Scientist: The target is methylmalonyl-CoA epimerase.

Target sequence: MDFGPITLDHIGIATENLDNGSPFWRLIGLTQGPHDERVGDQGVTTRFFSTDAGETRSPPKIELLEPTGPDTPIGRFLARRGPGVQQVCFRVGDLEGLIQHLMDHGVRMIDETPRQGAGGMRIAFVHPKSTGGVLVELSSKDEGA

Starting binder: ELRLLRTDDDGTTTYYTPETNSNGTLYKIYTIYPDGTVSSEMFFRDNDGDTVELPVDPRFRRR

The predicted pose of the binder on its target:
């Protein structure tokens, strides 16, 4: 079975505070992005730490997620689970093919067909009950849909 | 389809859409404030009655 390349895009880590959550990633030498990014309509402020580029133009990143308040998705995650990995995102060459393959093998998809995301990406979430407890996002470049 | 959930005293309106599949229902919630700004959130209610919070959509990080 071949769904094109599968690469890690990022790991999202919920933190109560970006500054408290950052020291380790700096210490191991990841490159912090130039600016924190407020995504106000999603209730979060984000900070990126990039791994080494090597041969890739899109190296995997650590994405810290600080909620803007307790009644937000990340705020509720923190209240229930504490700080930690909130999601893992992979880029996939053949998103539709992979979704069908997963469903054929009994994986619980939250999105059984790709839906539109911002920035020209299509996405599908996998239910944590099928991944060992991690919210997994599968993404692909939008083909003009 | 977009359904009205409530209208608050200050004119804020909240809408939602359900999208049901074989594993549960995805809820998208839209809040429209009096100044015209919109916020959104999502959660999935699975067939076991459990809720999966759907956090930050990475596409919106580009704002």
């Amino acid at each position: 079975m071949d769904f094109g390349p599968i690469t890690l895009d990022h790991i999202g880590i919920a933190t109560e505070n970006l500054d408290n959550g950052s020291p380790f990633w700096r210490l191991i030498g990841l490159t912090q992005g130039p600016h924190d990014e407020r995504v106000g309509d999603q209730g979060v402020t984000t900070r990126f730490f990039s791994t080494d580029a090597g041969e890739t133009r899109s190296p995997p990143k650590i994405e810290l997620l600080e909620p803007t308040g307790p009644d937000t998705p990340i705020g509720r995650f923190l209240a229930r689970r504490g700080p930690g990995v909130q999601q893992v995102c992979f880029r996939v060459g053949d998103l539709e093919g992979l979704i069908q393959h997963l469903m054929d093998h009994g994986v619980r998809m939250i999105d059984e067909t790709p839906r539109q995301g911002a920035g020209g990406m299509r996405i599908a979430f996998v239910h944590p009950k099928s991944t060992g407890g991690v919210l997994v996002e599968l993404s692909s470049k939008d083909e003009g849909a | 389809e977009l359904r009205l959930l409530r209208t608050d005293d200050d004119g804020t309106t909240t809408y939602y859409t359900p999208e049901t599949n074989s594993n549960g229902t995805l809820y998208k919630i839209y809040t429209i404030y009096p100044d015209g700004t919109v916020s959104s959130e999502m959660f999935f209610r699975d067939n076991d009655g459990d809720t999966v919070e759907l956090p930050v959509d990475p596409r919106f990080r580009r704002r």

All structures and binding outcomes here are computed rather than measured.

The first trial changes E to D at binder position 41, a strand residue salt-bridged to the target's R76. What would you expect?

Colleague: Expect roughly unchanged binding. The shorter side chain keeps the bridge and rests against the target's P73, so either acid seems to serve. The starting binder remains the best design so far.

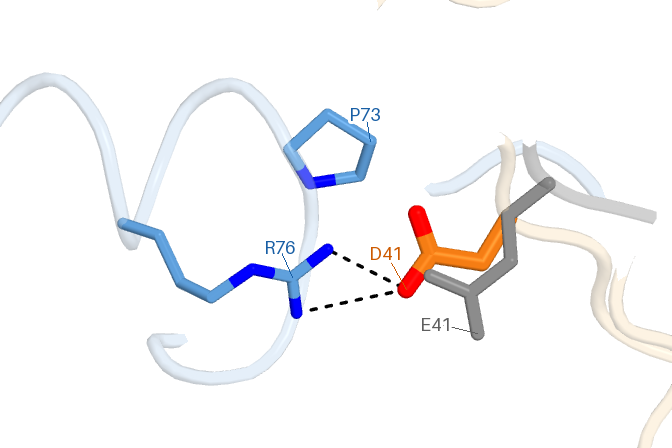
E to D at position 41 near target P73 and R76, with the old side chain gray, the new one orange and target residues blue. In every panel, a dashed line is a polar contact in that particular model; the discussion ignores those that don't recur across predictions.

Scientist: Next come E to Q at 41, D to S at 50, F to W at 60 and R to E at 61. The acids pair with target R76 and K129, the ring contacts target Q42 and A118, and the arginine grazes target E37. What is the expected effect?

Colleague: It is expected to diminish binding, and the binder cannot be placed reliably. Neutralizing two acids that face positive charges may be responsible.

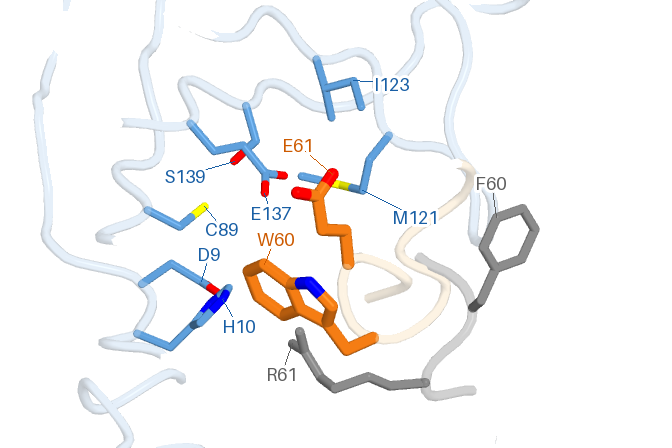
F to W at 60 and R to E at 61, laid onto the earlier pose near target H10, M121 and I123.

Scientist: Suppose we change S to H at 40, M to W at 42, F to L at 44 and T to E at 51. On the target, these strand residues respectively brush D41 and Q42, contact R115, lie against I110 and H127, and skim R80. What would you anticipate?

Colleague: A large predicted decline, with no dependable binding arrangement. Added bulk or the lost aromatic ring could spoil the fit, but the effects cannot be separated.

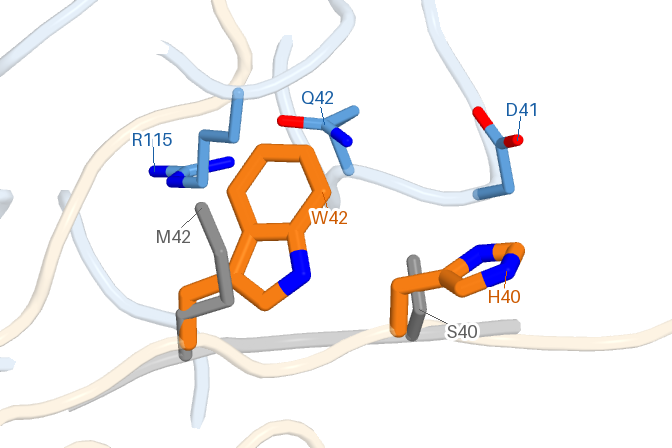
S to H at 40 and M to W at 42, laid onto the earlier pose near target D41, Q42 and R115.

Scientist: What about T to I at 7, M to R at 42, P to L at 55 and V to L at 56? Position 7 has no lasting contact, and 42 meets target R115. In the binder's tail, 55 touches target Q86 and L135, and 56 touches target V44.

Colleague: Expect about the same binding, so none is kept. Leucine 55 reaches target Q42, V44 and L65, and the backbone at 56 hydrogen-bonds to Q42. Arginine 42 sits near the target's positive R115, possibly offsetting those gains.

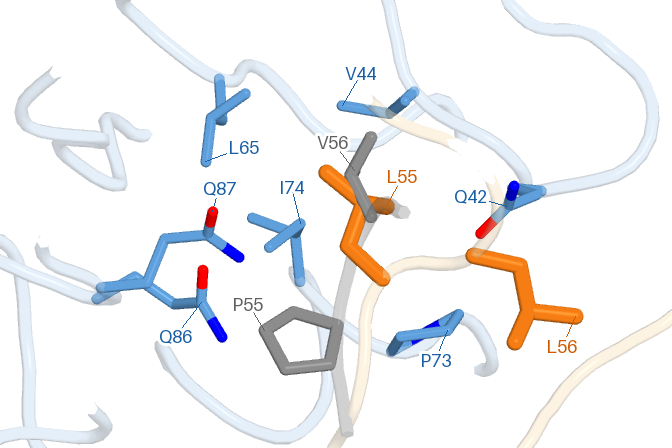
P to L at 55 and V to L at 56, near target Q42, V44 and L65.

Scientist: Take E to D at 41, F to V at 44, D to E at 46 and R to Y at 63. Their target partners are R76 for 41, I110 and H127 for 44, H127 and K129 for 46, and marginally D41 for 63. The expected effect?

Colleague: Greatly diminished binding is predicted, with no trustworthy placement. The mutation at 41 is tolerated alone, so suspicion falls on the others, particularly 44 and 46, which share a target patch.

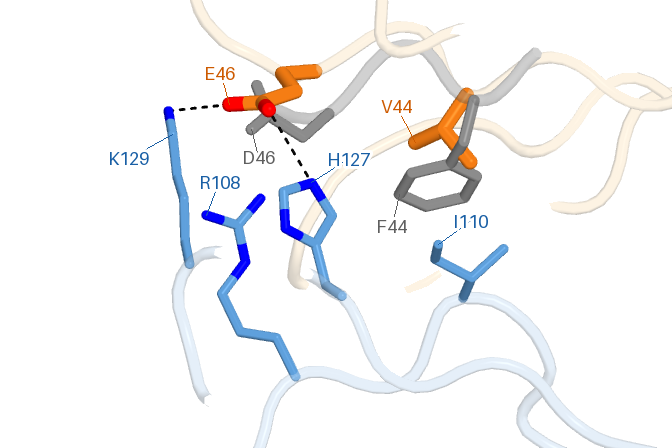
D to E at 46 and F to V at 44, near target I110, H127 and K129.

Scientist: And R to Y at 61 alone, where the tail grazes target E37?

Colleague: Essentially no predicted change. Tyrosine only brushes target D41 and Q42, probably too lightly to matter.

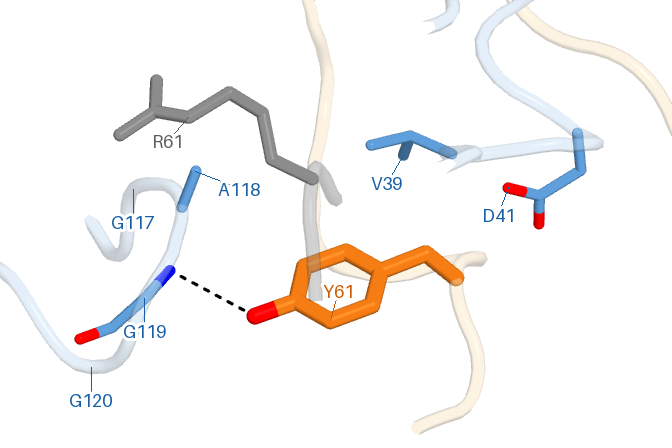
R to Y at 61 near target V39 and D41, with the old binder laid onto the new pose.

Scientist: Now D to Y at 46, E to W at 53, P to Q at 55 and F to M at 60. The acids bridge to target K129 and R76, while 55 meets target Q86 and L135, and 60 meets target Q42 and A118.

Colleague: Expect much weaker binding. No reliable complex emerges, plausibly because bulky neutral rings replace two salt-bridging acids.

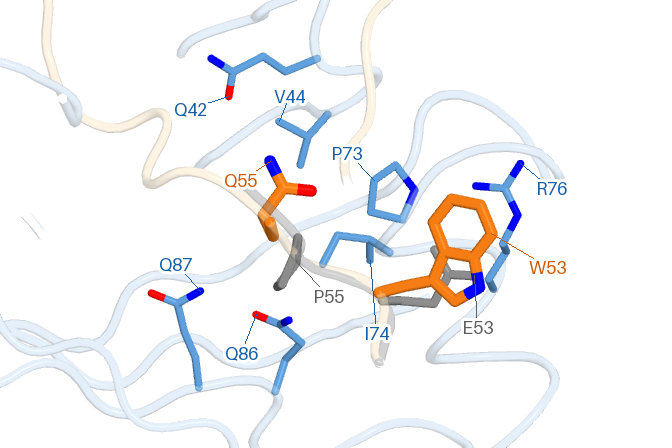
P to Q at 55 and E to W at 53, near target R76 and Q86.

Scientist: What is expected from E to D at 41, T to Y at 51, P to A at 58 and R to E at 62? On the target, the originals respectively pair with R76, skim R80, rest on H10 and graze E37.

Colleague: No appreciable effect is expected. Position 41 keeps its bridge, 51 has no steady partner, and 58 and 62 make only glancing contacts. Those three side chains seem to contribute little here.

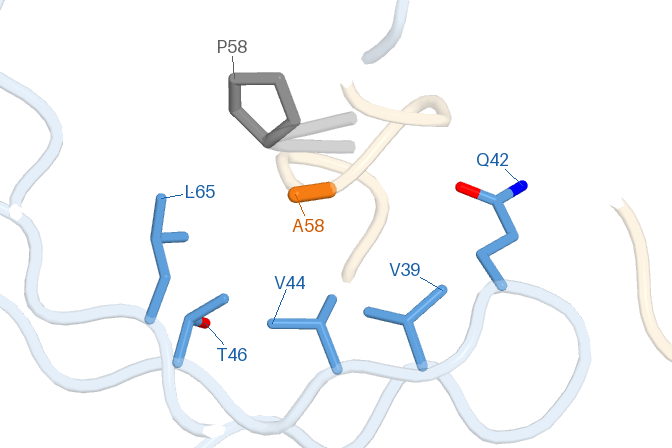
P to A at 58 near target V39, Q42 and T46, with the old binder laid onto the new pose.

Scientist: Consider F to W at 44, E to Q at 53, D to K at 57 and R to P at 63. On the target, 44 contacts I110 and H127, 53 pairs with R76, 57 lies near the like-charged E137, and 63 brushes D41.

Colleague: A steep predicted decline, leaving the contacts uncertain. Any relief of repulsion at 57 may be outweighed by the larger ring at 44 or the lost charge at 53.

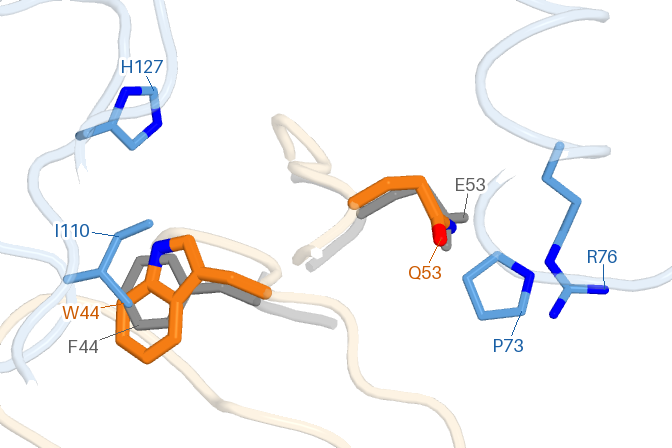
E to Q at 53 and F to W at 44, near target R76, I110 and H127.

Scientist: What would you expect from L to R at 26, D to K at 48, V to Y at 56 and F to N at 60? On the target, 26 skims I110, D111 and R115, 48 bridges R108 and K129, 56 touches V44, and 60 meets Q42 and A118.

Colleague: Expect far weaker binding, without a credible placement. Putting lysine between two positive target residues is one likely cost.

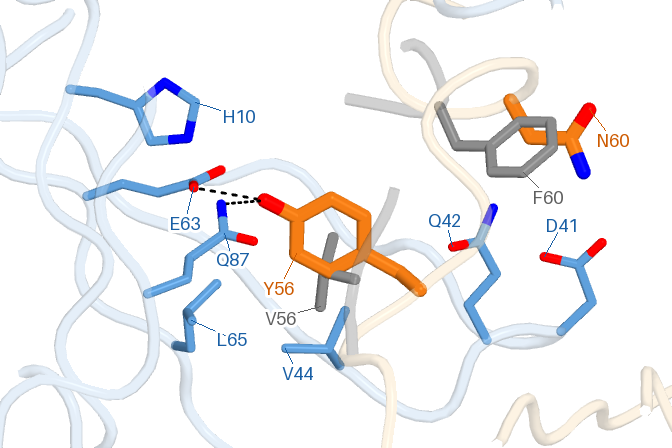
V to Y at 56 and F to N at 60, near target H10, Q42 and V44.

Scientist: Then M to G at 42, D to G at 46, D to E at 50 and R to M at 63? Position 42 contacts target R115, both acids pair with target K129, and 63 grazes target D41.

Colleague: These are expected to diminish binding, and the geometry is unresolved. Glycines remove side-chain contacts and may loosen the strand. The starting binder is still the best design so far.

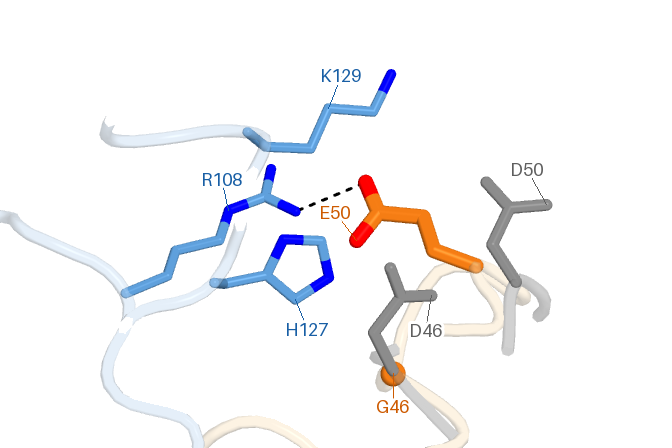
D to E at 50 and D to G at 46, near target R108, H127 and K129.

Scientist: Try T to V at 14, S to I at 40, P to L at 55 and V to L at 56. Position 14 has no steady partner. On the target, 40 brushes D41 and Q42, 55 touches Q86 and L135, and 56 touches V44.

Colleague: A predicted improvement, and all four carry forward. The binder shifts, with leucine 55 against target Q42, and backbone hydrogen bonds link 40, 53 and 56 to target D41, Q86 and Q42 respectively. Binder E19 also pairs with target R115. Isoleucine favors strands and may support the backbone pairing, though no mutation can be credited alone.

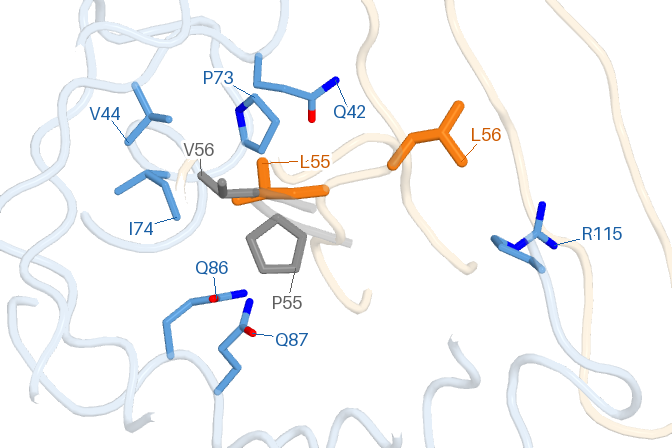
P to L at 55 and V to L at 56, near target Q42, V44 and Q86.

Scientist: On that design, what about N to K at 21, S to N at 22, F to Y at 44 and R to S at 61? Positions 21 and 22 hydrogen-bond to the target's I110 backbone and E112. Position 44 lies on target I110 and H127, and 61 skims target A118 and M121.

Colleague: Expect weaker binding. Tyrosine keeps the ring contacts, and lysine 21 pairs with target D111 but approaches its positive R115. Binder N23 loses its hold on target R108 and M109, so a disturbed loop may be the cost.

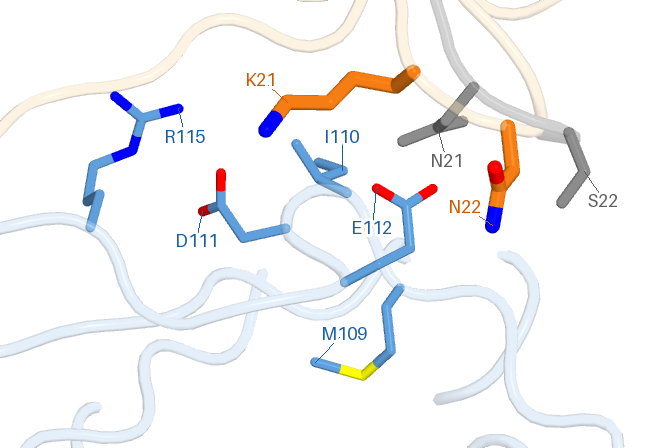
N to K at 21 and S to N at 22, near target D111, E112 and R115.

Scientist: Another trial has F to W at 44, D to N at 48, L to A at 56 and R to Y at 61. On the target, 44 meets I110 and H127, 48 bridges R108 and K129, 56 bonds through its backbone to Q42, and 61 skims A118 and M121.

Colleague: Binding is expected to fall sharply, with no dependable arrangement. Crowding at 44 and the missing charge at 48 are plausible causes.

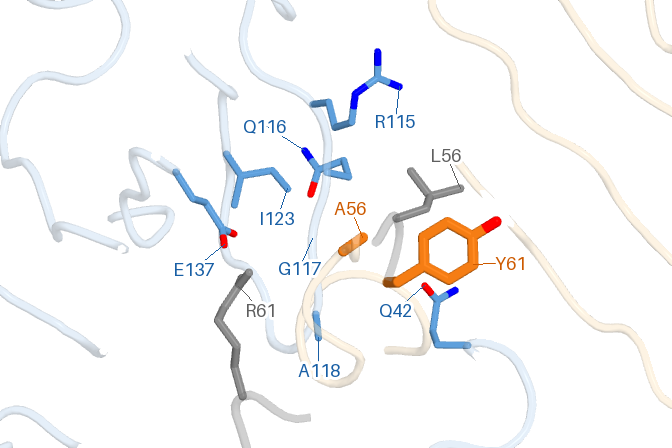
R to Y at 61 and L to A at 56, laid onto the earlier pose near target Q42, A118 and I123.

Scientist: What would you anticipate from S to Q at 39, E to D at 41, M to R at 42 and R to Y at 61? Position 41 engages target P73 and R76. The others touch the target lightly: 39 at D41, 42 at R115 and F125, and 61 at A118 and M121.

Colleague: A predicted improvement, giving a new best design so far. The binder shifts again. Glutamine 39 hydrogen-bonds to the target's D71 backbone, tyrosine 61 to target D41, and binder R59 pairs with target D9. The mutations at 41 and 61 are each neutral on the starting binder, so any benefit from them probably depends on their surroundings.

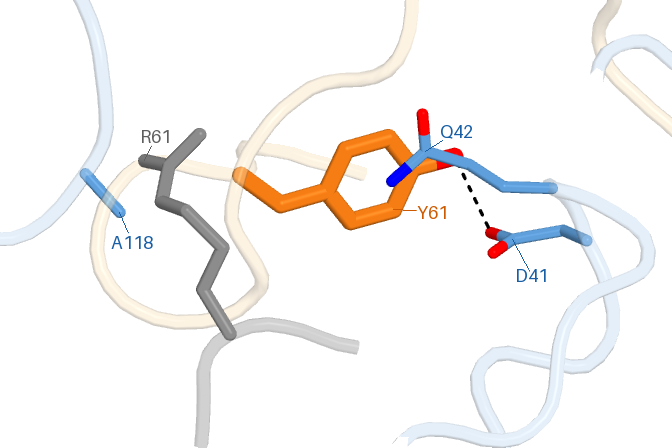
R to Y at 61 near target D41, Q42 and A118, with the old binder laid onto the new pose.

Scientist: And T to V at 13, a strand position without lasting target contact?

Colleague: Expect roughly unchanged binding. The similarly sized valine finds no partner either, and is not kept.

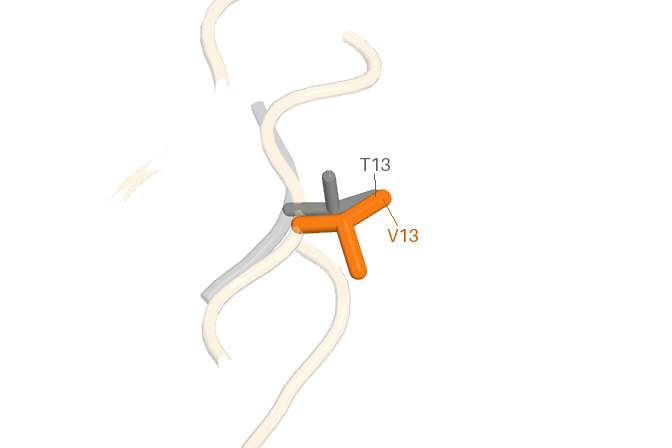
T to V at 13, with no target residue close enough to draw.

Scientist: What is the expected effect of E to R at 1, also without a steady partner?

Colleague: Essentially none is expected, so glutamate stays. Arginine 1 makes no steady contact. Binder R62 and R63 gain contacts with target G117 and D41, without evident benefit.

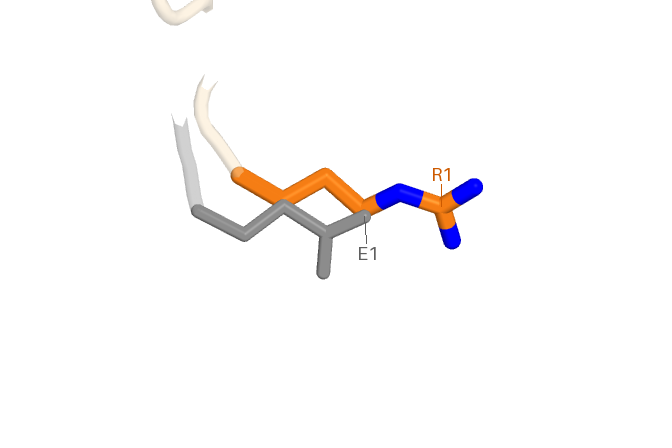
E to R at 1, with no target residue close enough to draw.

Scientist: Suppose we change L to I at 55. The leucine nestles against target Q42, V44, L65 and I74, with a backbone hydrogen bond to target Q87.

Colleague: A predicted improvement, and it is kept. Isoleucine trades target L65 for P73 and retains the rest. Binder P58 gains target T46, and binder R62 gains target G117 and A118. Branching nearer the backbone may seat the tail better.

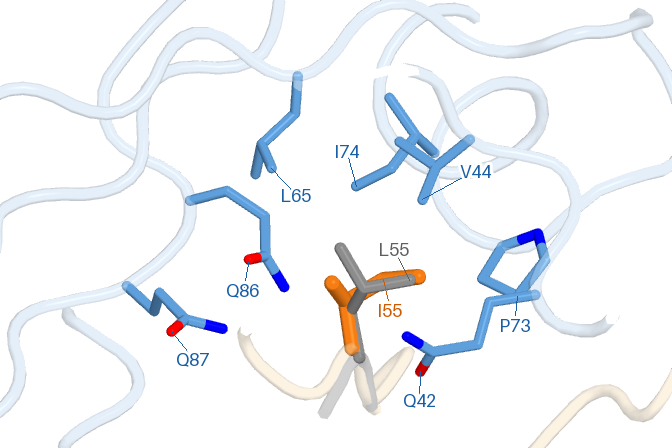
L to I at 55, near target Q42, V44, L65, P73 and I74.

Scientist: Which design is best overall?

Colleague: That one, predicted to bind far better than the start. It carries V14, Q39, I40, D41, R42, I55, L56 and Y61.

Final sequence: ELRLLRTDDDGTTVYYTPETNSNGTLYKIYTIYPDGTVQIDRFFRDNDGDTVELILDPRFYRR

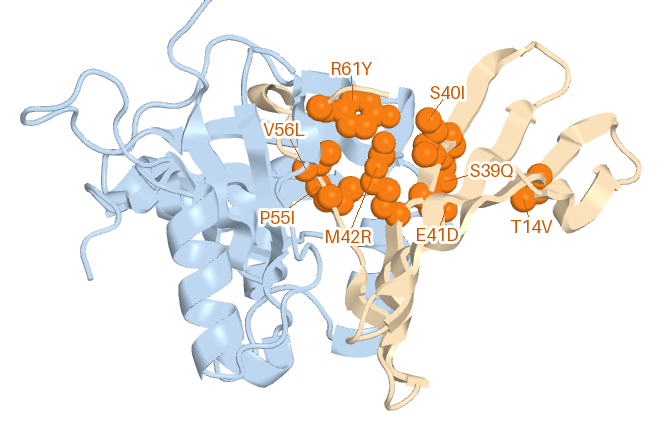
The final complex, with the target pale blue, the binder pale orange and side chains that differ from the start as orange spheres.

Scientist: What does this target want from a binder?

Colleague: The predictions favor hydrophobic contacts bordered by acids. Binder F44, V52 and L54 cover the target's I110, F125, H127 and L135. Aspartates at 46, 48 and 50 face the target's R108 and K129 patch, while acids at 41 and 53 pair with its R76. Small polar residues at 21 to 23 hydrogen-bond along target M109 to E112.

Isoleucine at 55 is the only gain isolated by a single mutation. Binder Q39, I40, L56 and Y61 are favored within groups, adding side-chain or backbone hydrogen bonds to target D71, D41 and Q42.

The predictions argue against removing those acidic charges or replacing binder F44 or F60. Every trial doing so fares worse, though always alongside other mutations.